The target is a DUF6504 domain-containing protein from unclassified Dehalococcoidia.

Target sequence: MPVEFIGKPIEVKLSEDAAPVPVAFRLGRKEYKVADVLQQWEDHAFGQAIRGHGDWRSGPQRIYYRLRTTEGEVYEVYVEWLATRRQGRRRQEKSKWFAHRRIS

Starting nanobody, numbered sequentially along the chain: QVQLQESGGGLVQPGGSLRLSCAASGSISNIYVSGWYRQTPGNQRELVATISKKGKIKYADSLKGRFTISRENAENTVYLQMNSLKPEDTAIYYCKYFTLDRGGAYIIYWGQGTQVTVSS

Computed backbone of the complex, before any changes:
């Protein structure tokens, strides 16, 4: 099957391990179960942070996961950890997950 | 409002020991993982140790058994026992809590950091 770009928000369930990884995700109306995490990598692209805190990096850090589903499909998803402000403090980050593409 | 407060950092000679503590204030629900990261100037934050709510532990490979993570659930407190300290352990140490909120979003909380300096 050809590569399909997706670019949509998804819901992700993470493992309850010391280093959590995706175990399921919901894209549209369909829920997928993860059989394997094939690859994981970080992308520190030149994005714009709303406000950087104490680090020379700016913009949201993305963590990509290449996932094989129990149905045999391969998807790439990523998370952005977005700083949130609470009474002027920025020691909190909230996840936002996206499906990037389906590879096979 | 949740805040994390580290304590126990300071100046120590090589070979010495320190015990870091991190206490969470406020209402925190569904803690998946708590742990410690460290950072030196000009470098990215690196994992030191994490512990899951089920007690599974991960350490950075480079520590080779010198550090021990533990927690006390009744007080939402996580500890890092640091032994046989070396100058390369000098860093700001941050505690981190990884949680799931009721809306299904994952939330990371970071402490302010505590300085550990290992110098003769």

All structures and changes in binding described here are computed, not measured.

## Candidate 1: V33L and I107T

V33L in CDR1 and I107T in CDR3 together score far below the starting design, which remains the baseline. V33 lies against the target's A18 and P20, and I107 against its Q92 and K94. Leucine adds bulk at one site while threonine removes hydrophobic surface at the other. The variant has no reliable modelled placement, and either substitution could be responsible.

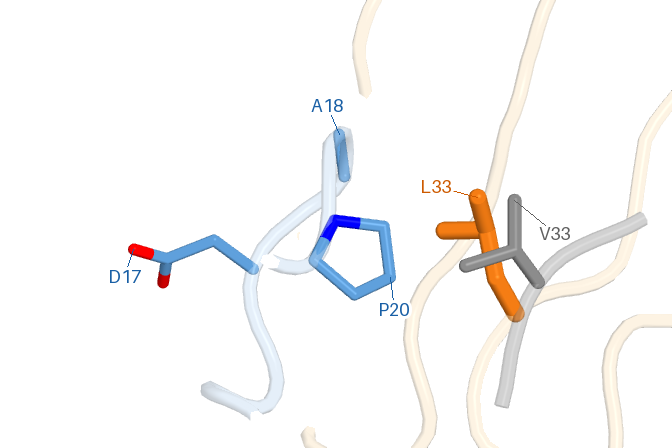
V33L beside target D17, A18 and P20, with the old side chain gray, the new one orange and target residues blue. These views use one predicted model apiece and draw its polar contacts as dashes; the text goes by what most predictions agree on, which may be fewer bonds.

## Candidate 2: S52V and F98Y

Pairing S52V in CDR2 with F98Y in CDR3 brings a large predicted loss. In the baseline, S52 touches target D17, and F98 meets a hydrophobic patch formed by target L14, P20 and W81. Replacing a hydroxyl with greasy bulk beside an acid could be costly, as could adding one near that patch. With the binding mode now uncertain, the contacts cannot say which matters.

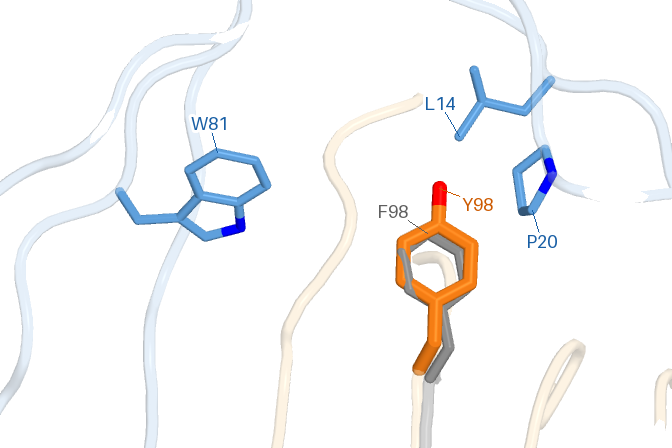
F98Y with target L14, P20 and W81.

## Candidate 3: Y32L and A105I

With Y32L in CDR1 and A105I in CDR3, the nanobody is expected to be a stronger binder, and both substitutions enter the baseline. Y32 rests against target L14 and E16, whereas L32 makes no lasting contact. A105 lies against target K94, and the larger I105 only grazes K94 and S95. These thinner contacts do not explain the gain, and neither substitution can be credited alone.

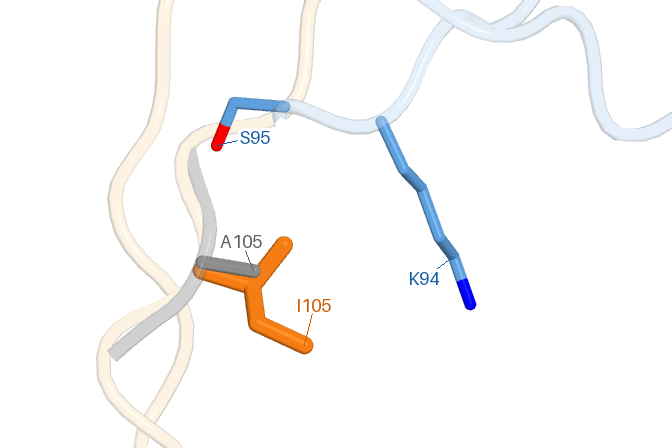
A105I with target K94 and S95.

## Candidate 4: S52I and K56R

The CDR2 pair S52I and K56R scores far below the new baseline. Both original residues touch target D17, and the variant cannot be placed with confidence. Arginine keeps the positive charge that suits an aspartate, so crowding by the branched isoleucine is a plausible cause, though the two effects are not separated.

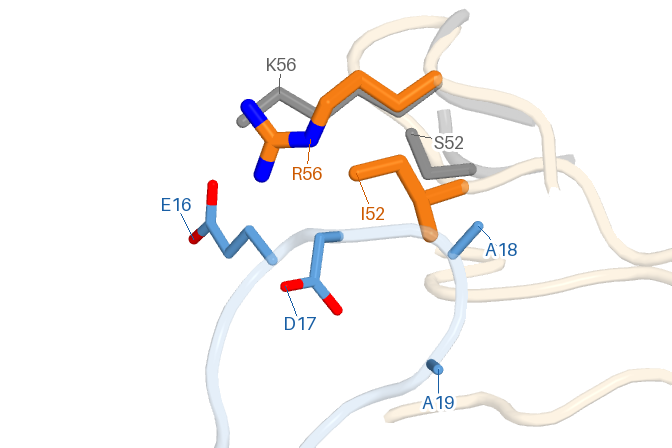
S52I and K56R laid onto the earlier pose, near target E16, D17, A18 and A19.

## Candidate 5: Y106R and I107T

A large predicted loss follows Y106R and I107T in CDR3. Y106 lies against target L14 and W81 and hydrogen bonds to the L14 backbone, while its own backbone bonds to target S95. Arginine would put a flexible, charged group on that hydrophobic surface, and threonine would offer less to target Q92 and K94. No dependable complex emerges.

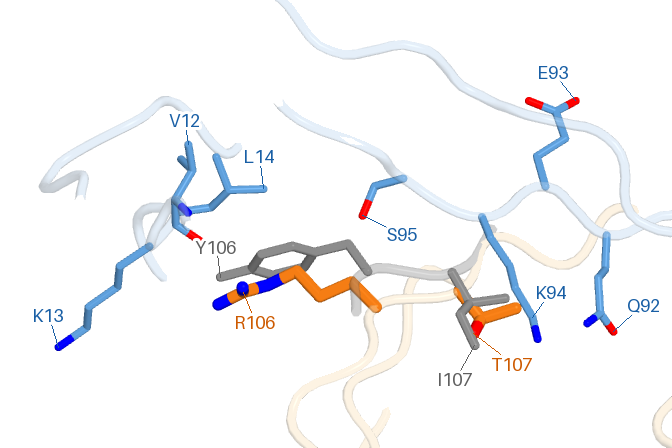
Y106R and I107T overlaid on the earlier pose, with target residues including L14, Q92, K94 and S95.

## Candidate 6: Y106T and I107K

Y106T with I107K is expected to be a much weaker binder. Threonine is probably too short to cover target L14 and W81 as the tyrosine ring does, and lysine brings a positive charge next to target K94. Both are possible reasons why the model finds no clear docking position.

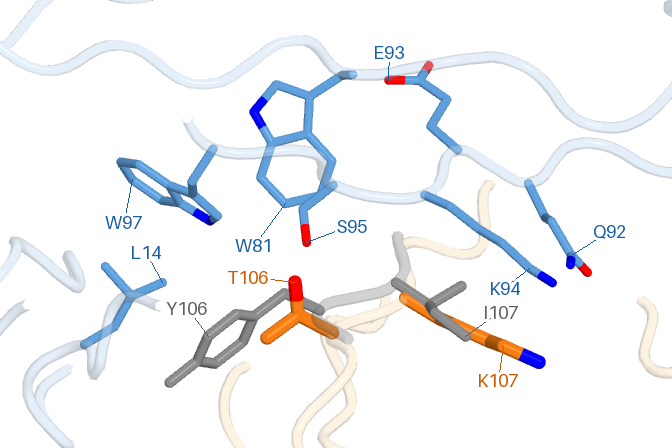
Y106T and I107K on the earlier pose, with target residues including L14, W81, Q92 and K94.

## Candidate 7: Y106N and I107L

Combining Y106N and I107L also scores far below the baseline. Leucine preserves the hydrophobic character facing target Q92 and K94, but asparagine offers hydrogen bonding without tyrosine's reach or ring. Position 106 is the likelier culprit, although the unresolved placement leaves this an inference.

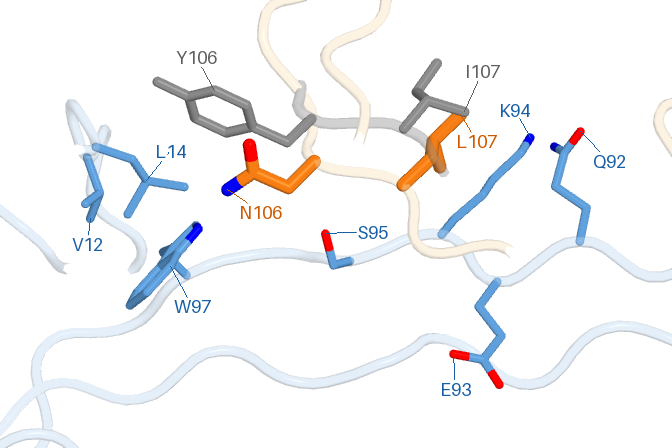
Y106N and I107L with target residues including L14, Q92, K94 and S95.

## Candidate 8: Y106W

On its own, Y106W produces a large predicted loss and leaves the binding mode undefined. Tryptophan is aromatic, but it is wider than tyrosine and carries its hydrogen bond donor in a different place. The site by target L14 and W81 therefore seems to need a particular shape, beyond simply a ring.

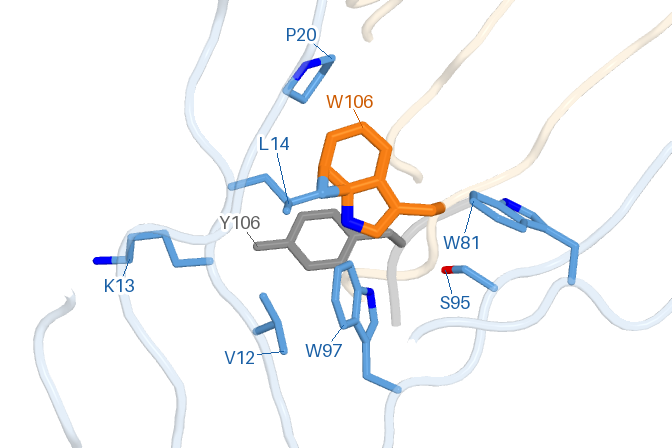
Y106W with target residues including V12, L14, P20 and W81.

## Candidate 9: K56R and Y106F

The conservative pair K56R and Y106F scores far below the baseline, with no trustworthy arrangement on the target. Phenylalanine keeps the ring but lacks the hydroxyl needed for the side-chain bond to target L14's backbone. That bond may be important, but the simultaneous change beside target D17 prevents a clean test.

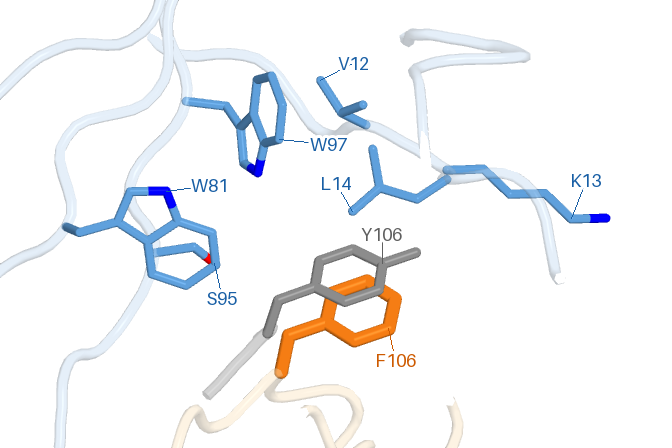
Y106F laid onto the earlier pose, with target residues including V12, L14 and W81.

## Candidate 10: S52Y

S52Y alone is expected to make a much weaker binder. The small serine fits against target D17, whereas the tyrosine variant finds no convincing position. Since tyrosine retains a hydroxyl, lack of room is the simplest reading, and it also fits the losses in candidates carrying valine or isoleucine here.

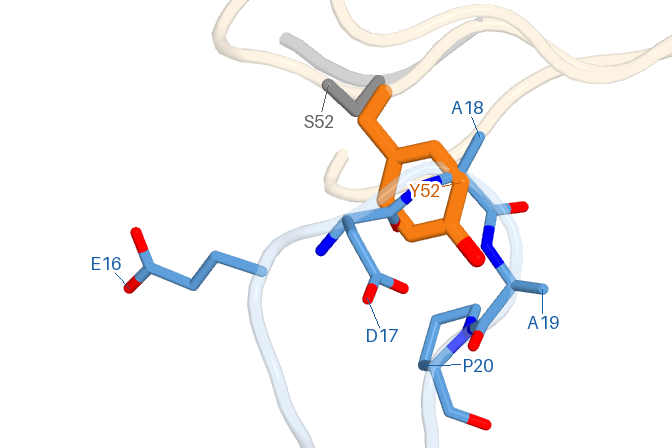
S52Y overlaid on the earlier pose, beside the target loop from E16 to P20.

## Candidate 11: V33P

The CDR1 substitution V33P gives a large predicted loss. Valine supplies a compact hydrophobic contact with target A18 and P20. Proline is similar in size but restricts the backbone and removes its amide hydrogen, which may distort this part of the nanobody. The modelled complex is too uncertain to confirm that.

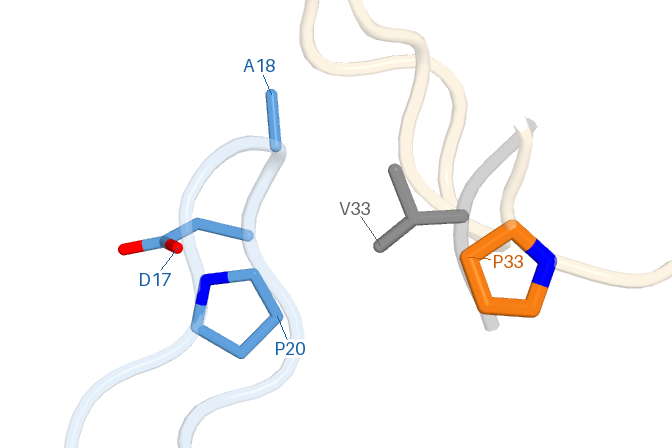
V33P on the earlier pose, with target D17, A18 and P20.

## Candidate 12: F98L

F98L in CDR3 scores above the baseline and is carried forward. Phenylalanine touches target L14, P20 and W81, while leucine keeps only W81. The nanobody's V33 also loses target A18, but Y106 gains a hydrogen bond to the backbone of target V12. The smaller, still hydrophobic side chain may let the neighbouring tyrosine seat better, outweighing the lost contacts.

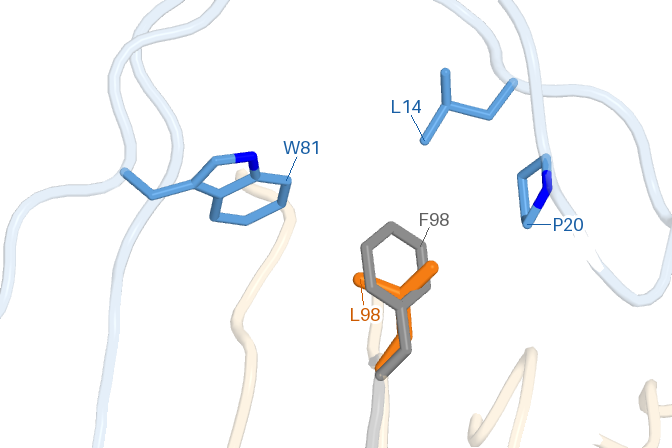
F98L with target L14, P20 and W81.

## Candidate 13: Y106D

Made on the updated baseline, Y106D is expected to be a weaker binder. Aspartate still touches target W81, and its backbone keeps the bonds to target S95. It gives up the contact with target L14 and the hydrogen bonds to the V12 and L14 backbone. The loss thus appears to come from what the tyrosine side chain contributes, since the main-chain pairing survives.

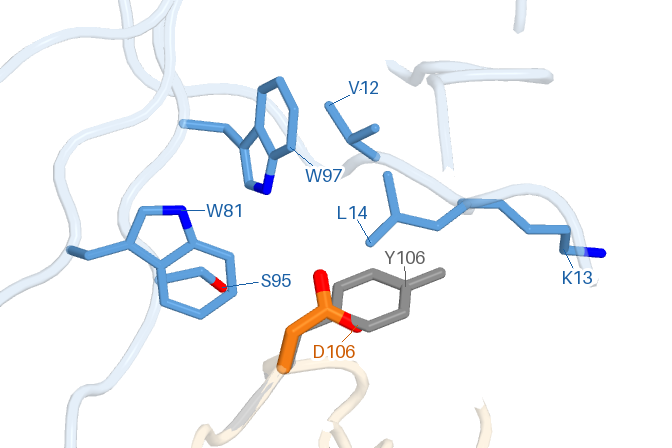
Y106D with target residues including V12, L14, W81 and S95.

## Candidate 14: L100P

L100P in CDR3 scores about level with the baseline and is not kept. Neither side chain makes a sustained contact with the target, yet the pose shifts. The nanobody's L32 now meets target E16 and P20, and Y106 loses its bond to target V12. These indirect changes may roughly cancel.

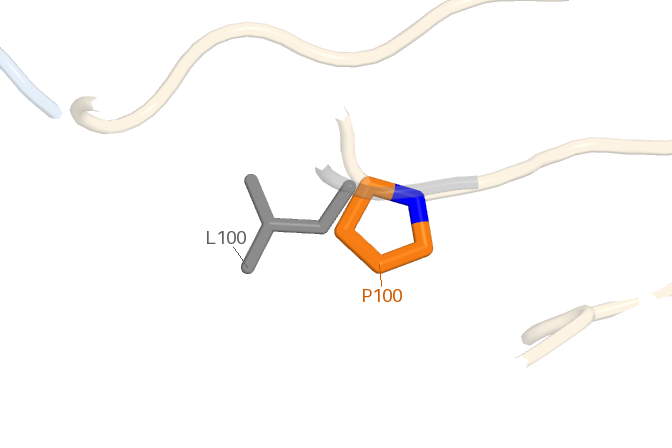
L100P, with no target residue close enough to be drawn.

## Candidate 15: Y106R

Y106R, this time alone, results in a large predicted loss and no credible placement. Arginine is long and can donate hydrogen bonds, but it apparently cannot replace a neutral ring that covers target L14 and W81 while bonding to the V12 and L14 backbone. On this baseline, the loss requires no accompanying change at 107.

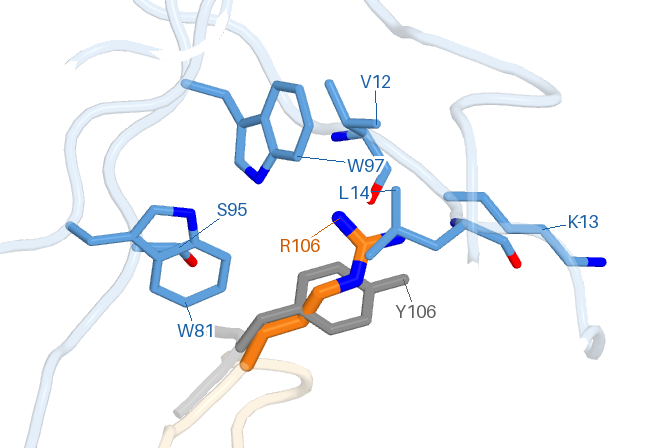
Y106R laid onto the earlier pose, with target residues including V12, L14 and W81.

## Candidate 16: I105L and I107R

Together, I105L and I107R in CDR3 score far below the baseline. Both isoleucines lie against target K94, and I107 also meets Q92. Arginine could repel the lysine, and removing two beta-branched residues could loosen the extended stretch that holds Y106. The complex is too poorly defined to distinguish these explanations.

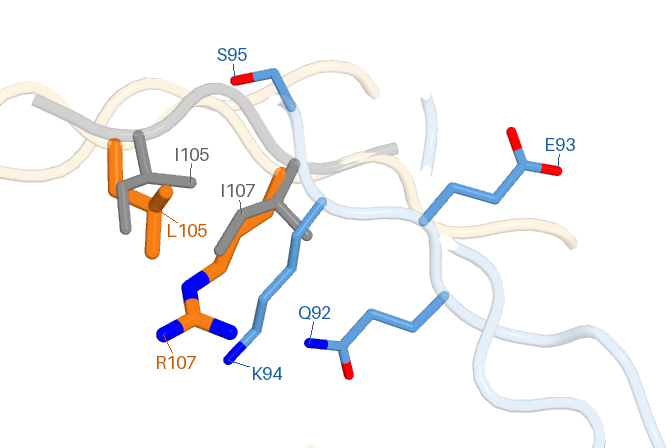
I105L and I107R on the earlier pose, alongside target Q92, E93, K94 and S95.

## Candidate 17: R102P

With R102P in CDR3, predicted binding is essentially unchanged, and the baseline stays. Neither arginine nor proline is in regular contact with the target, which probably explains why the loop tolerates both the lost charge and the stiffer backbone.

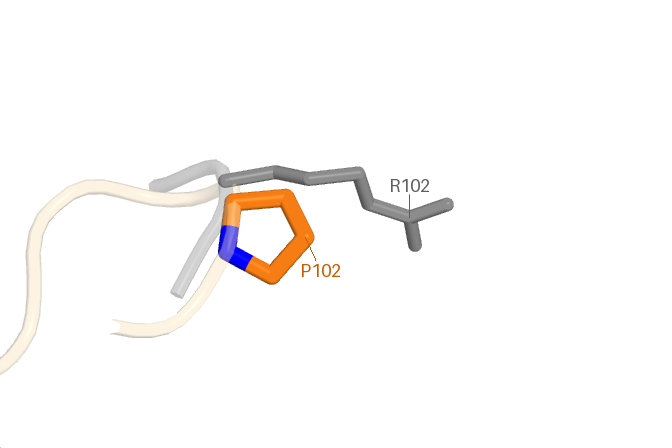
R102P, with no target residue near enough to be shown.

## The resulting design

The best design is candidate 12, carrying Y32L, F98L and A105I. It scores above the starting nanobody, and its interface is modelled with confidence.

Final sequence: QVQLQESGGGLVQPGGSLRLSCAASGSISNILVSGWYRQTPGNQRELVATISKKGKIKYADSLKGRFTISRENAENTVYLQMNSLKPEDTAIYYCKYLTLDRGGIYIIYWGQGTQVTVSS

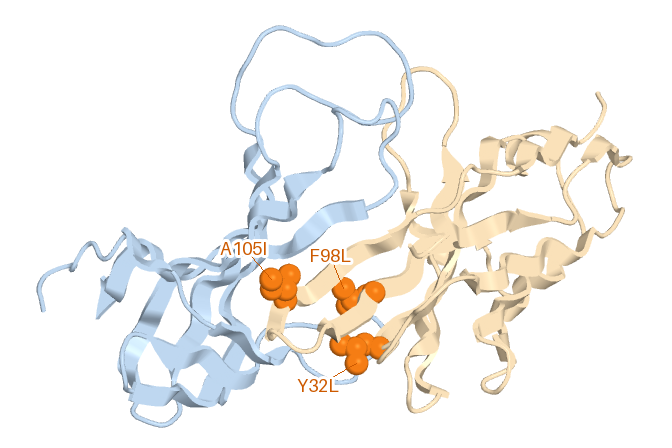
The whole final complex, with the target pale blue, the nanobody pale orange and side chains that differ from the start as orange spheres.

## What the target wants

The predictions favor an extended stretch of nanobody running along target R91 to S95. The backbones of Y106, I108 and framework W110 pair with target S95, E93 and R91, respectively. Tyrosine is preferred at 106, where its ring covers target L14 and W81 and its hydroxyl can reach the V12 and L14 backbone. Every candidate replacing it scores lower.

Hydrophobic side chains at nanobody positions 98 and 108 also meet target W81, with leucine favored over phenylalanine at 98. The isoleucines at 105 and 107 lie along target K94. All candidates altering 107 lose heavily, but each carries a second substitution, so its own requirements remain uncertain.

Against the target's E16 to P20 loop, the predictions favor keeping valine at 33 and a small serine at 52. In the final model, the nanobody's T50 bonds to the backbone of target A18, and its K54 and K56 form salt bridges with target E16 and D17. The changes to avoid are bulk at 52, proline at 33, and charged or oversized side chains at 106. Positions 100 and 102 accept proline, but with no predicted gain.